# Side chains at the interface of a SixA minibinder

An arginine on one helix of the target, the phosphohistidine phosphatase SixA from Verrucomicrobiota, met three side chains of a 74-residue minibinder at once. All structures and binding effects described here were predicted by computation, and none was measured in an experiment.

Target sequence: MKLYFLRHAAALDGADDAKRPLSNTGRQQARKLARFLRRSGVAFDLAFTSPLVRAKQTAAIVLDITNAPQPVKAQETPVLLNETSADLFADWLVRLPEAVHVLLVGHEPSLSARVRRMLGLERADALELSKGAVACVKTADRRVGSLKFLLTPKSLGLDGSRQV

Starting binder: QFNLGEEYKKILSKEEFAEILWGAFGEYLSPLSKEEYEEDVDDYYEDFKRDRRFLYDLFYDGLGEEKFRRLLNR

That arginine was Arg27, and its partners were Asp40, Asp43 and Tyr44 on binder helix 3. Binder helix 2 lay against the target loop running from Leu12 to Pro21, while helix 4 faced the target helix that carries Val53, Lys56, Gln57, Ala60 and Asp64. Each trial made one substitution in the parent, meaning the best design up to that point.

Trial 1. D51H replaced an aspartate in a binder loop that sat close to the like-charged target Asp64. The substitution was predicted to impair binding severely. The variant could not be placed reliably on the target, so there were no new contacts to explain the result. Removing an apparent repulsion was evidently not enough when histidine was the replacement.

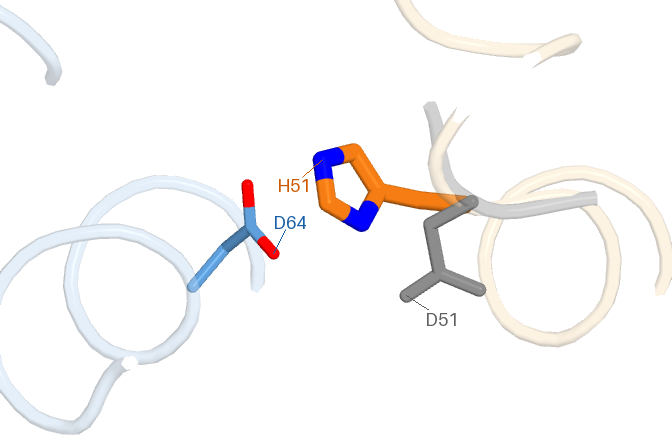
D51H overlaid on the parent's pose near target Asp64, with the old side chain in gray, the new one in orange and the target residue in blue. The close-ups each come from a single predicted structure, whose polar contacts are dashed; a bond that most other predictions lack is treated as absent in the text.

Trial 2. L58V shortened a leucine on binder helix 4 that rested against target Gln57. With L58V, the binder likely ranked below the parent, and its position on the target became uncertain. Valine is also hydrophobic, but it has less reach and its branching next to the backbone suits a helix less well. Either property may have mattered.

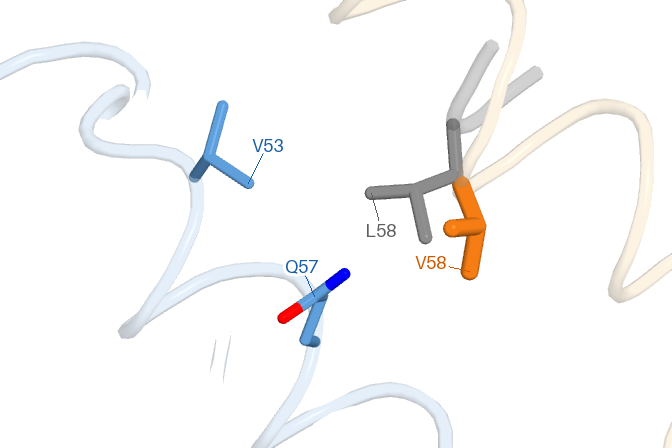
L58V with target Val53 and Gln57.

Trial 3. D43Q removed the charge from a residue on binder helix 3 that formed salt bridges with both target Arg27 and Arg31. The variant was predicted to be a much weaker binder than the parent. No dependable arrangement of the complex emerged. Glutamine can accept hydrogen bonds from arginine but cannot offset its positive charge, which suggests that the charge itself counted here.

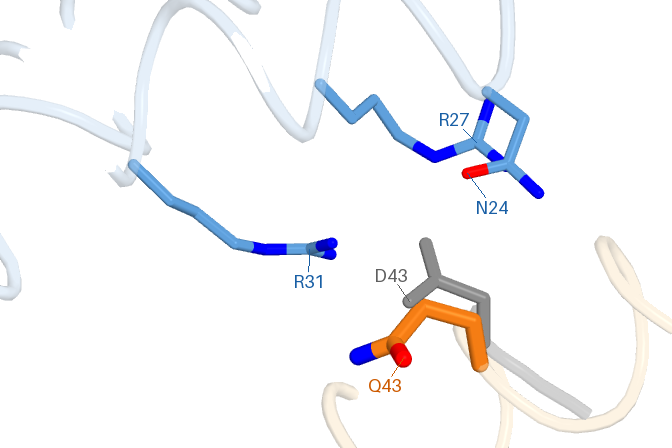
D43Q superimposed on the parent's pose, beside target Asn24, Arg27 and Arg31.

Trial 4. D61H changed an aspartate on binder helix 4 that had mixed surroundings, a salt bridge to target Lys56 and a like charge nearby in target Glu76. In the modelled complex, the variant bound far less favorably than the parent and had no well-defined placement. The pairing with Lys56 was plausibly worth more than any relief from Glu76, since a mostly neutral histidine cannot replace it.

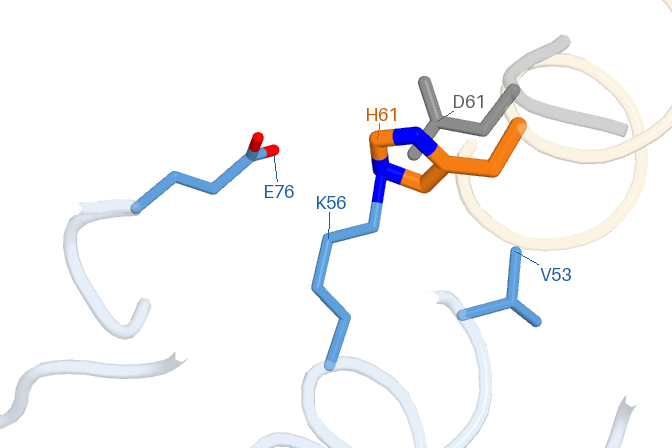
D61H laid over the parent's pose, with target Val53, Lys56 and Glu76.

Trial 5. D57I put a hydrophobic side chain on binder helix 4 in place of the aspartate that paired with target Lys73. According to the structural model, it greatly decreased binding, and the docking geometry was left unresolved. Isoleucine offers nothing to a lysine's charged tip, so loss of the salt bridge was a likely cause. The starting design remained the parent.

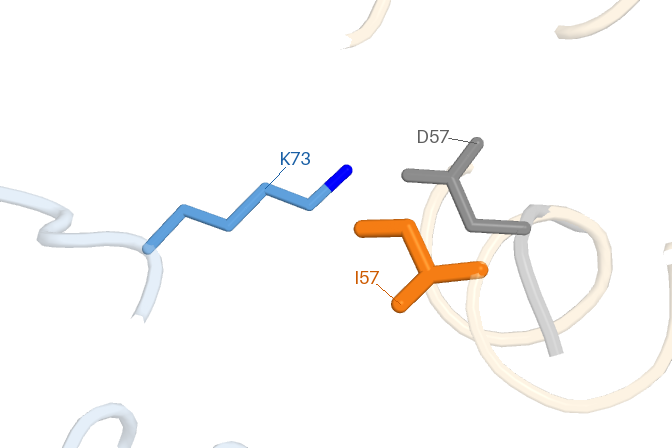
D57I set onto the parent's pose near target Lys73.

Trial 6. D40T exchanged another binder aspartate, one of those paired with target Arg27, for a small neutral residue. The predicted outcome was a gain in binding, and D40T was carried forward. Thr40 formed a hydrogen bond with target Asn24. Binder Asp47 took up a salt bridge with Arg27, while binder Tyr44 traded its hydrogen bond to that arginine for one to the backbone of target Leu22. With other carboxylates available to Arg27, position 40 may have been better used for a short polar contact.

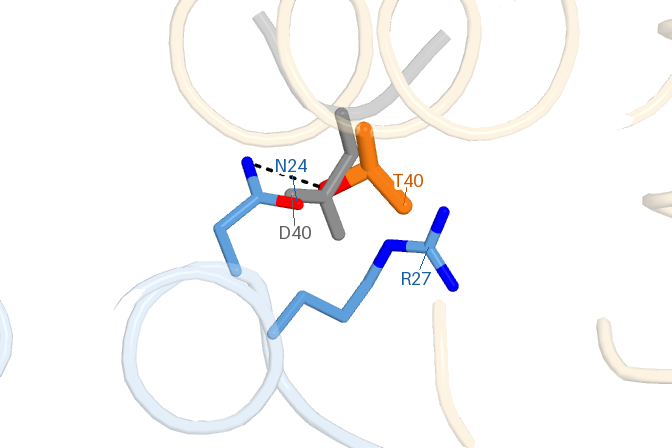
D40T with target Asn24 and Arg27.

Trial 7. D47P placed proline in binder helix 3, where the aspartate now bridged target Arg27 and Arg31. This was predicted to weaken binding a great deal, and the model gave no trustworthy complex. Proline removes the charge and also lacks the backbone amide hydrogen that a helix uses for bonding. The trial could not separate lost salt bridges from a disturbed helix.

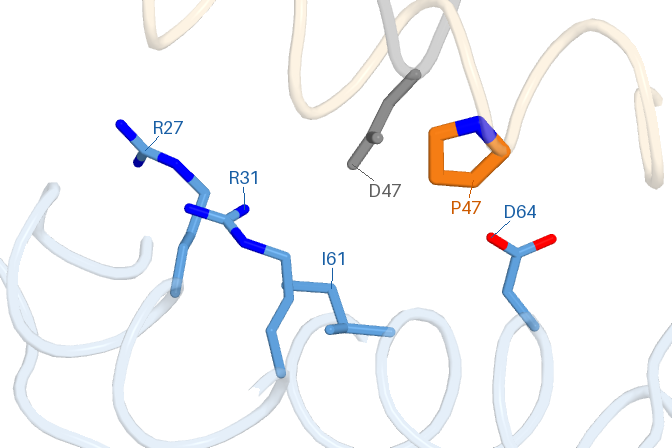
D47P with target Arg27, Arg31, Ile61 and Asp64.

Trial 8. E27Y replaced a glutamate on binder helix 2 that was hydrogen-bonded to the backbone of target Ala15. With E27Y, the design likely fell below the parent as a binder. The tyrosine lay against target Gly14 and Ala15 without that bond, and binder Asp43 added packing against target Arg27. The extra surface contact apparently did not make up for losing the glutamate's hydrogen bond or its charge.

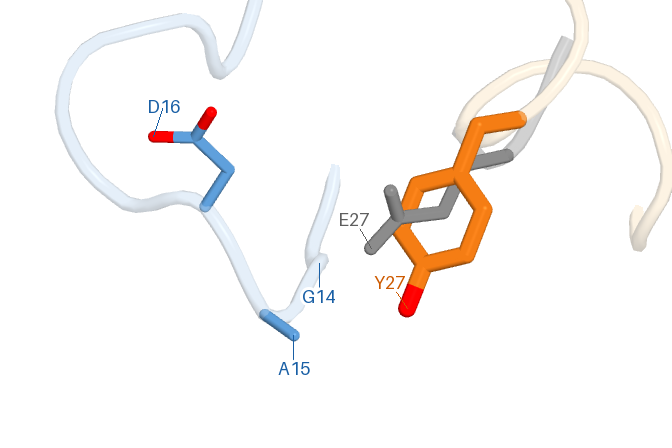
E27Y with target Gly14, Ala15 and Asp16.

Trial 9. Y28H altered a tyrosine on binder helix 2 that nestled among target Leu12, Asp13, Gly14, Lys19, Arg20 and Pro21 and hydrogen-bonded to the backbone of Asp16. The variant was computed to be a weaker binder than the parent. Histidine kept the hydrogen bond and most of the packing but no longer reached Asp13. Elsewhere, binder Leu32 met target Leu12, and binder Arg50 lost its salt bridge to target Asp64. The smaller ring seemed to fill the loop less completely.

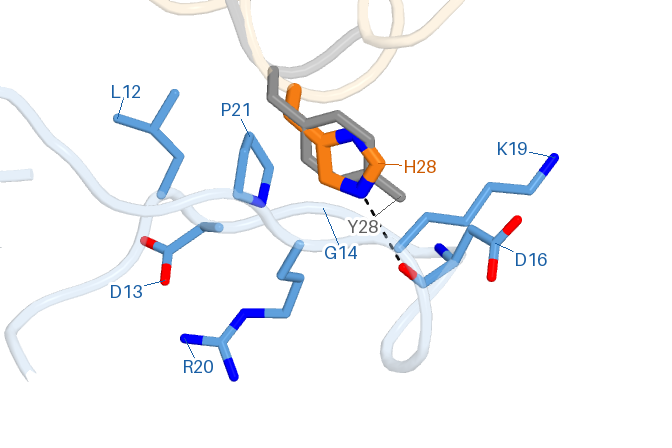
Y28H with target Leu12, Asp13, Gly14, Asp16, Lys19, Arg20 and Pro21.

Trial 10. Y28N replaced the same binder tyrosine, cradled by the target loop, with a short amide. In simulations, the variant was predicted to bind much less favorably than the parent, and no reliable contacts could be read. Asparagine can form hydrogen bonds but has no ring to pack with. Set beside the milder loss with histidine, this suggested that a broad, flat surface mattered at this position.

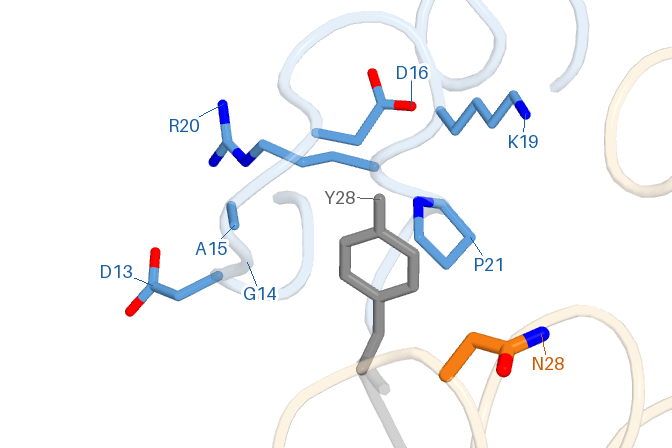
Y28N overlaid on the parent's pose, with target Asp13 to Asp16 and Lys19 to Pro21.

Trial 11. D51N turned the binder loop aspartate near target Asp64 into its neutral amide counterpart. According to the model, it increased binding, and the D40T/D51N design became the parent. Asn51 both touched Asp64 and hydrogen-bonded to it, although binder Arg50 lost its salt bridge to that residue. Unlike the histidine of trial 1, asparagine keeps nearly the shape of aspartate, which probably let it turn a repulsion into an attraction without straining the loop.

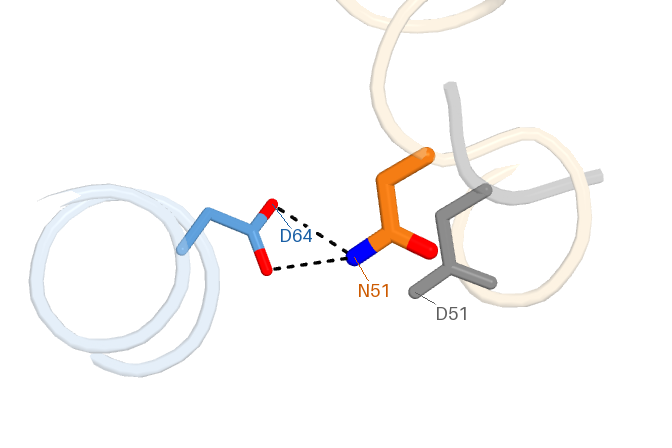
D51N with target Asp64.

Trial 12. F54M substituted a flexible chain for a ring on binder helix 4 that leaned on target Lys56, Gln57 and Ala60. The computed result was a gain in binding, and F54M was kept. Met54 lay further along the target helix, against Ala60, Ile61 and Asp64. The salt bridge from binder Arg50 to Asp64 returned, while binder Leu58 lost a contact it had in the parent with target Val53. Methionine may have followed this surface more easily than a rigid ring could.

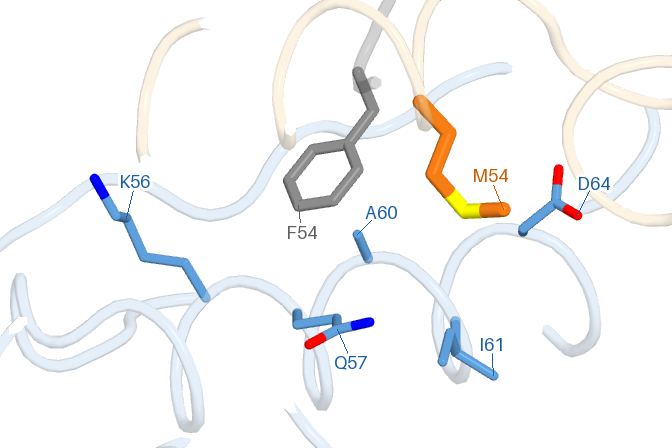
F54M with target Lys56, Gln57, Ala60, Ile61 and Asp64.

Trial 13. T40R put a long, positive side chain where the binder's threonine hydrogen-bonded to target Asn24. It was predicted to impair binding badly, and the binder had no clear position on the target. An arginine here would bring both bulk and like charge close to target Arg27. Either could explain why a position that accommodated aspartate and threonine did not tolerate it.

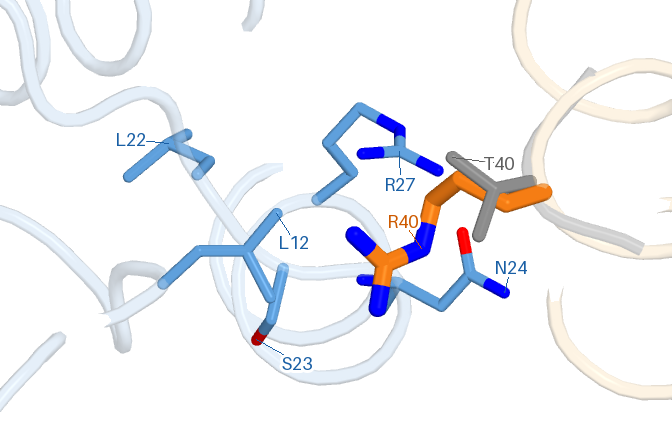
T40R superimposed on the parent's pose, with target Leu12, Leu22, Ser23, Asn24 and Arg27.

Trial 14. G62V added a side chain to binder helix 4, where glycine only grazed target Lys19. With G62V, the binder likely ranked above the parent, and it became the new parent. Val62 settled against target Val53, with no other contacts changing. The simplest reading was that valine filled unused space beside a hydrophobic residue, though replacing a flexible glycine may also have steadied the helix.

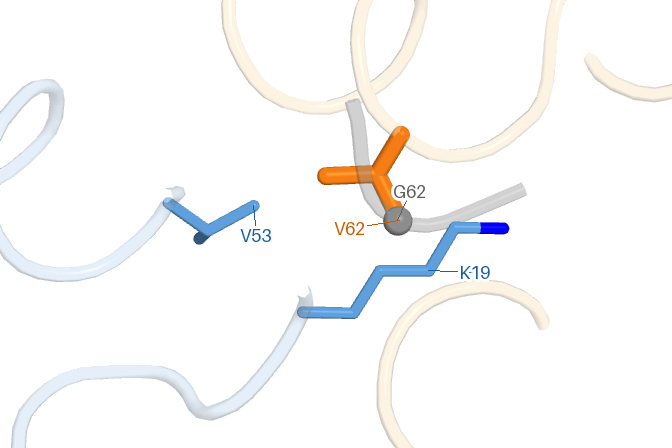
G62V with target Lys19 and Val53.

Trial 15. F25V shrank a phenylalanine on binder helix 2 that spanned target Pro21 and Val53. Compared with the parent, the variant was expected to be the weaker binder. Val25 still touched Pro21 but fell short of Val53, and a renewed contact between binder Met54 and target Ile61 did not compensate. The ring's value probably lay in reaching the target's loop and helix together.

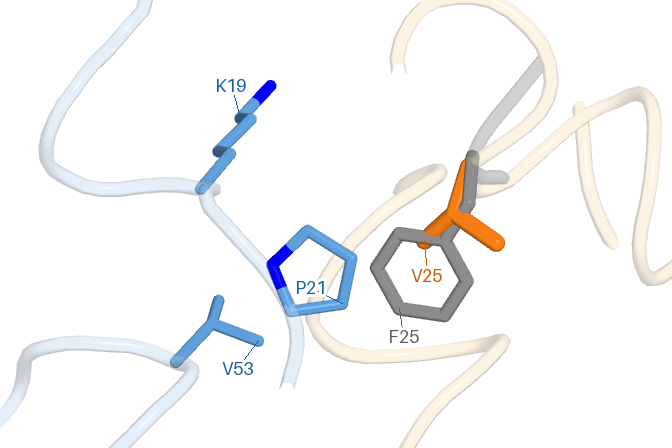
F25V with target Lys19, Pro21 and Val53.

Trial 16. N51H replaced the binder asparagine that lay against target Asp64 and hydrogen-bonded to it. In simulations of the complex, the variant was predicted to bind less favorably than the parent. His51 made the same kinds of contact with Asp64, so these did not explain the difference, but binder Arg50 lost its salt bridge there. The larger ring may have crowded its neighbor or fitted the loop poorly. The lost bridge was not a sure explanation, because trial 11 had brought a predicted gain despite the same loss.

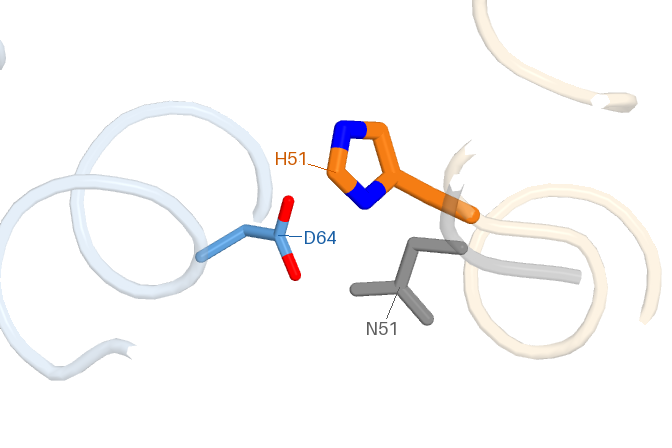
N51H with target Asp64.

Trial 17. Y28E put a carboxylate in place of the binder tyrosine that filled the target loop and bonded to the Asp16 backbone. The structural model indicated a large decrease in binding and yielded no credible placement. Like asparagine, glutamate lacks a ring, and it would also bring negative charge near target Asp13 and Asp16. All three substitutions at this position were consistent with a preference for a large aromatic side chain.

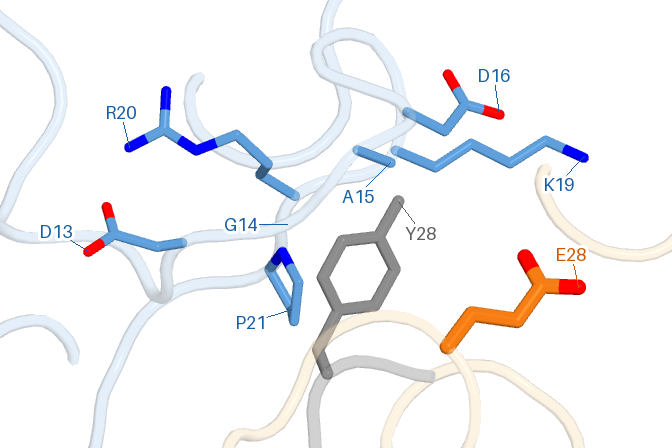
Y28E laid over the parent's pose, with target Asp13 to Asp16 and Lys19 to Pro21.

The best design overall was D40T/D51N/F54M/G62V. It was predicted to bind far better than the starting design, and its interface was modelled with confidence.

Final binder: QFNLGEEYKKILSKEEFAEILWGAFGEYLSPLSKEEYEETVDDYYEDFKRNRRMLYDLFYDVLGEEKFRRLLNR

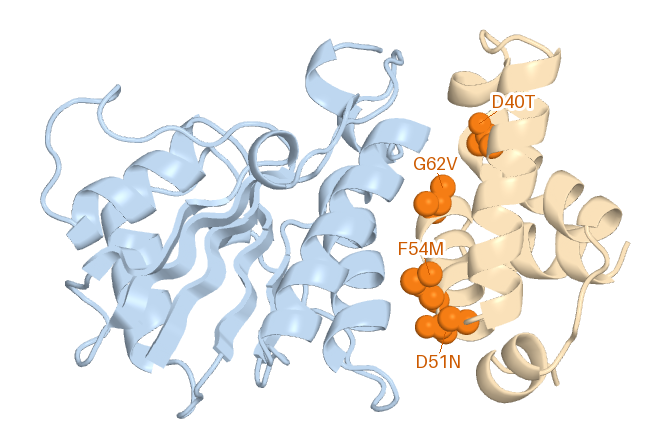
The final complex, with the target in pale blue, the binder in pale orange and the side chains that differ from the start as orange spheres.

For a binder to this site on SixA, the predictions favored large aromatic residues on helix 2. Binder Tyr28 filled the target loop and bonded to its backbone, and binder Phe25 linked target Pro21 to Val53. Smaller residues fared worse at both positions, while at binder position 27 glutamate was preferred to another ring. On helix 4, the predictions favored hydrophobic side chains matched to the available space: a flexible Met54 over target Ala60, Leu58 against target Gln57, and a compact Val62 beside target Val53.

Around this packing, the predictions favored carboxylates facing the target's positive charges, with binder Asp43 and Asp47 at the Arg27 and Arg31 pair, Asp57 at Lys73, and Asp61 at Lys56. Small neutral hydrogen-bonding residues did better than aspartate in two places, binder Thr40 opposite target Asn24 and binder Asn51 opposite target Asp64. Binder Tyr44 and Arg50 also made polar contacts in the final complex, but no trial tested them. The changes to avoid, by these predictions, were removing any of those four salt-bridging aspartates, putting proline in helix 3, placing arginine at position 40 or histidine at 51, and trimming the side chains at 25, 28 or 58.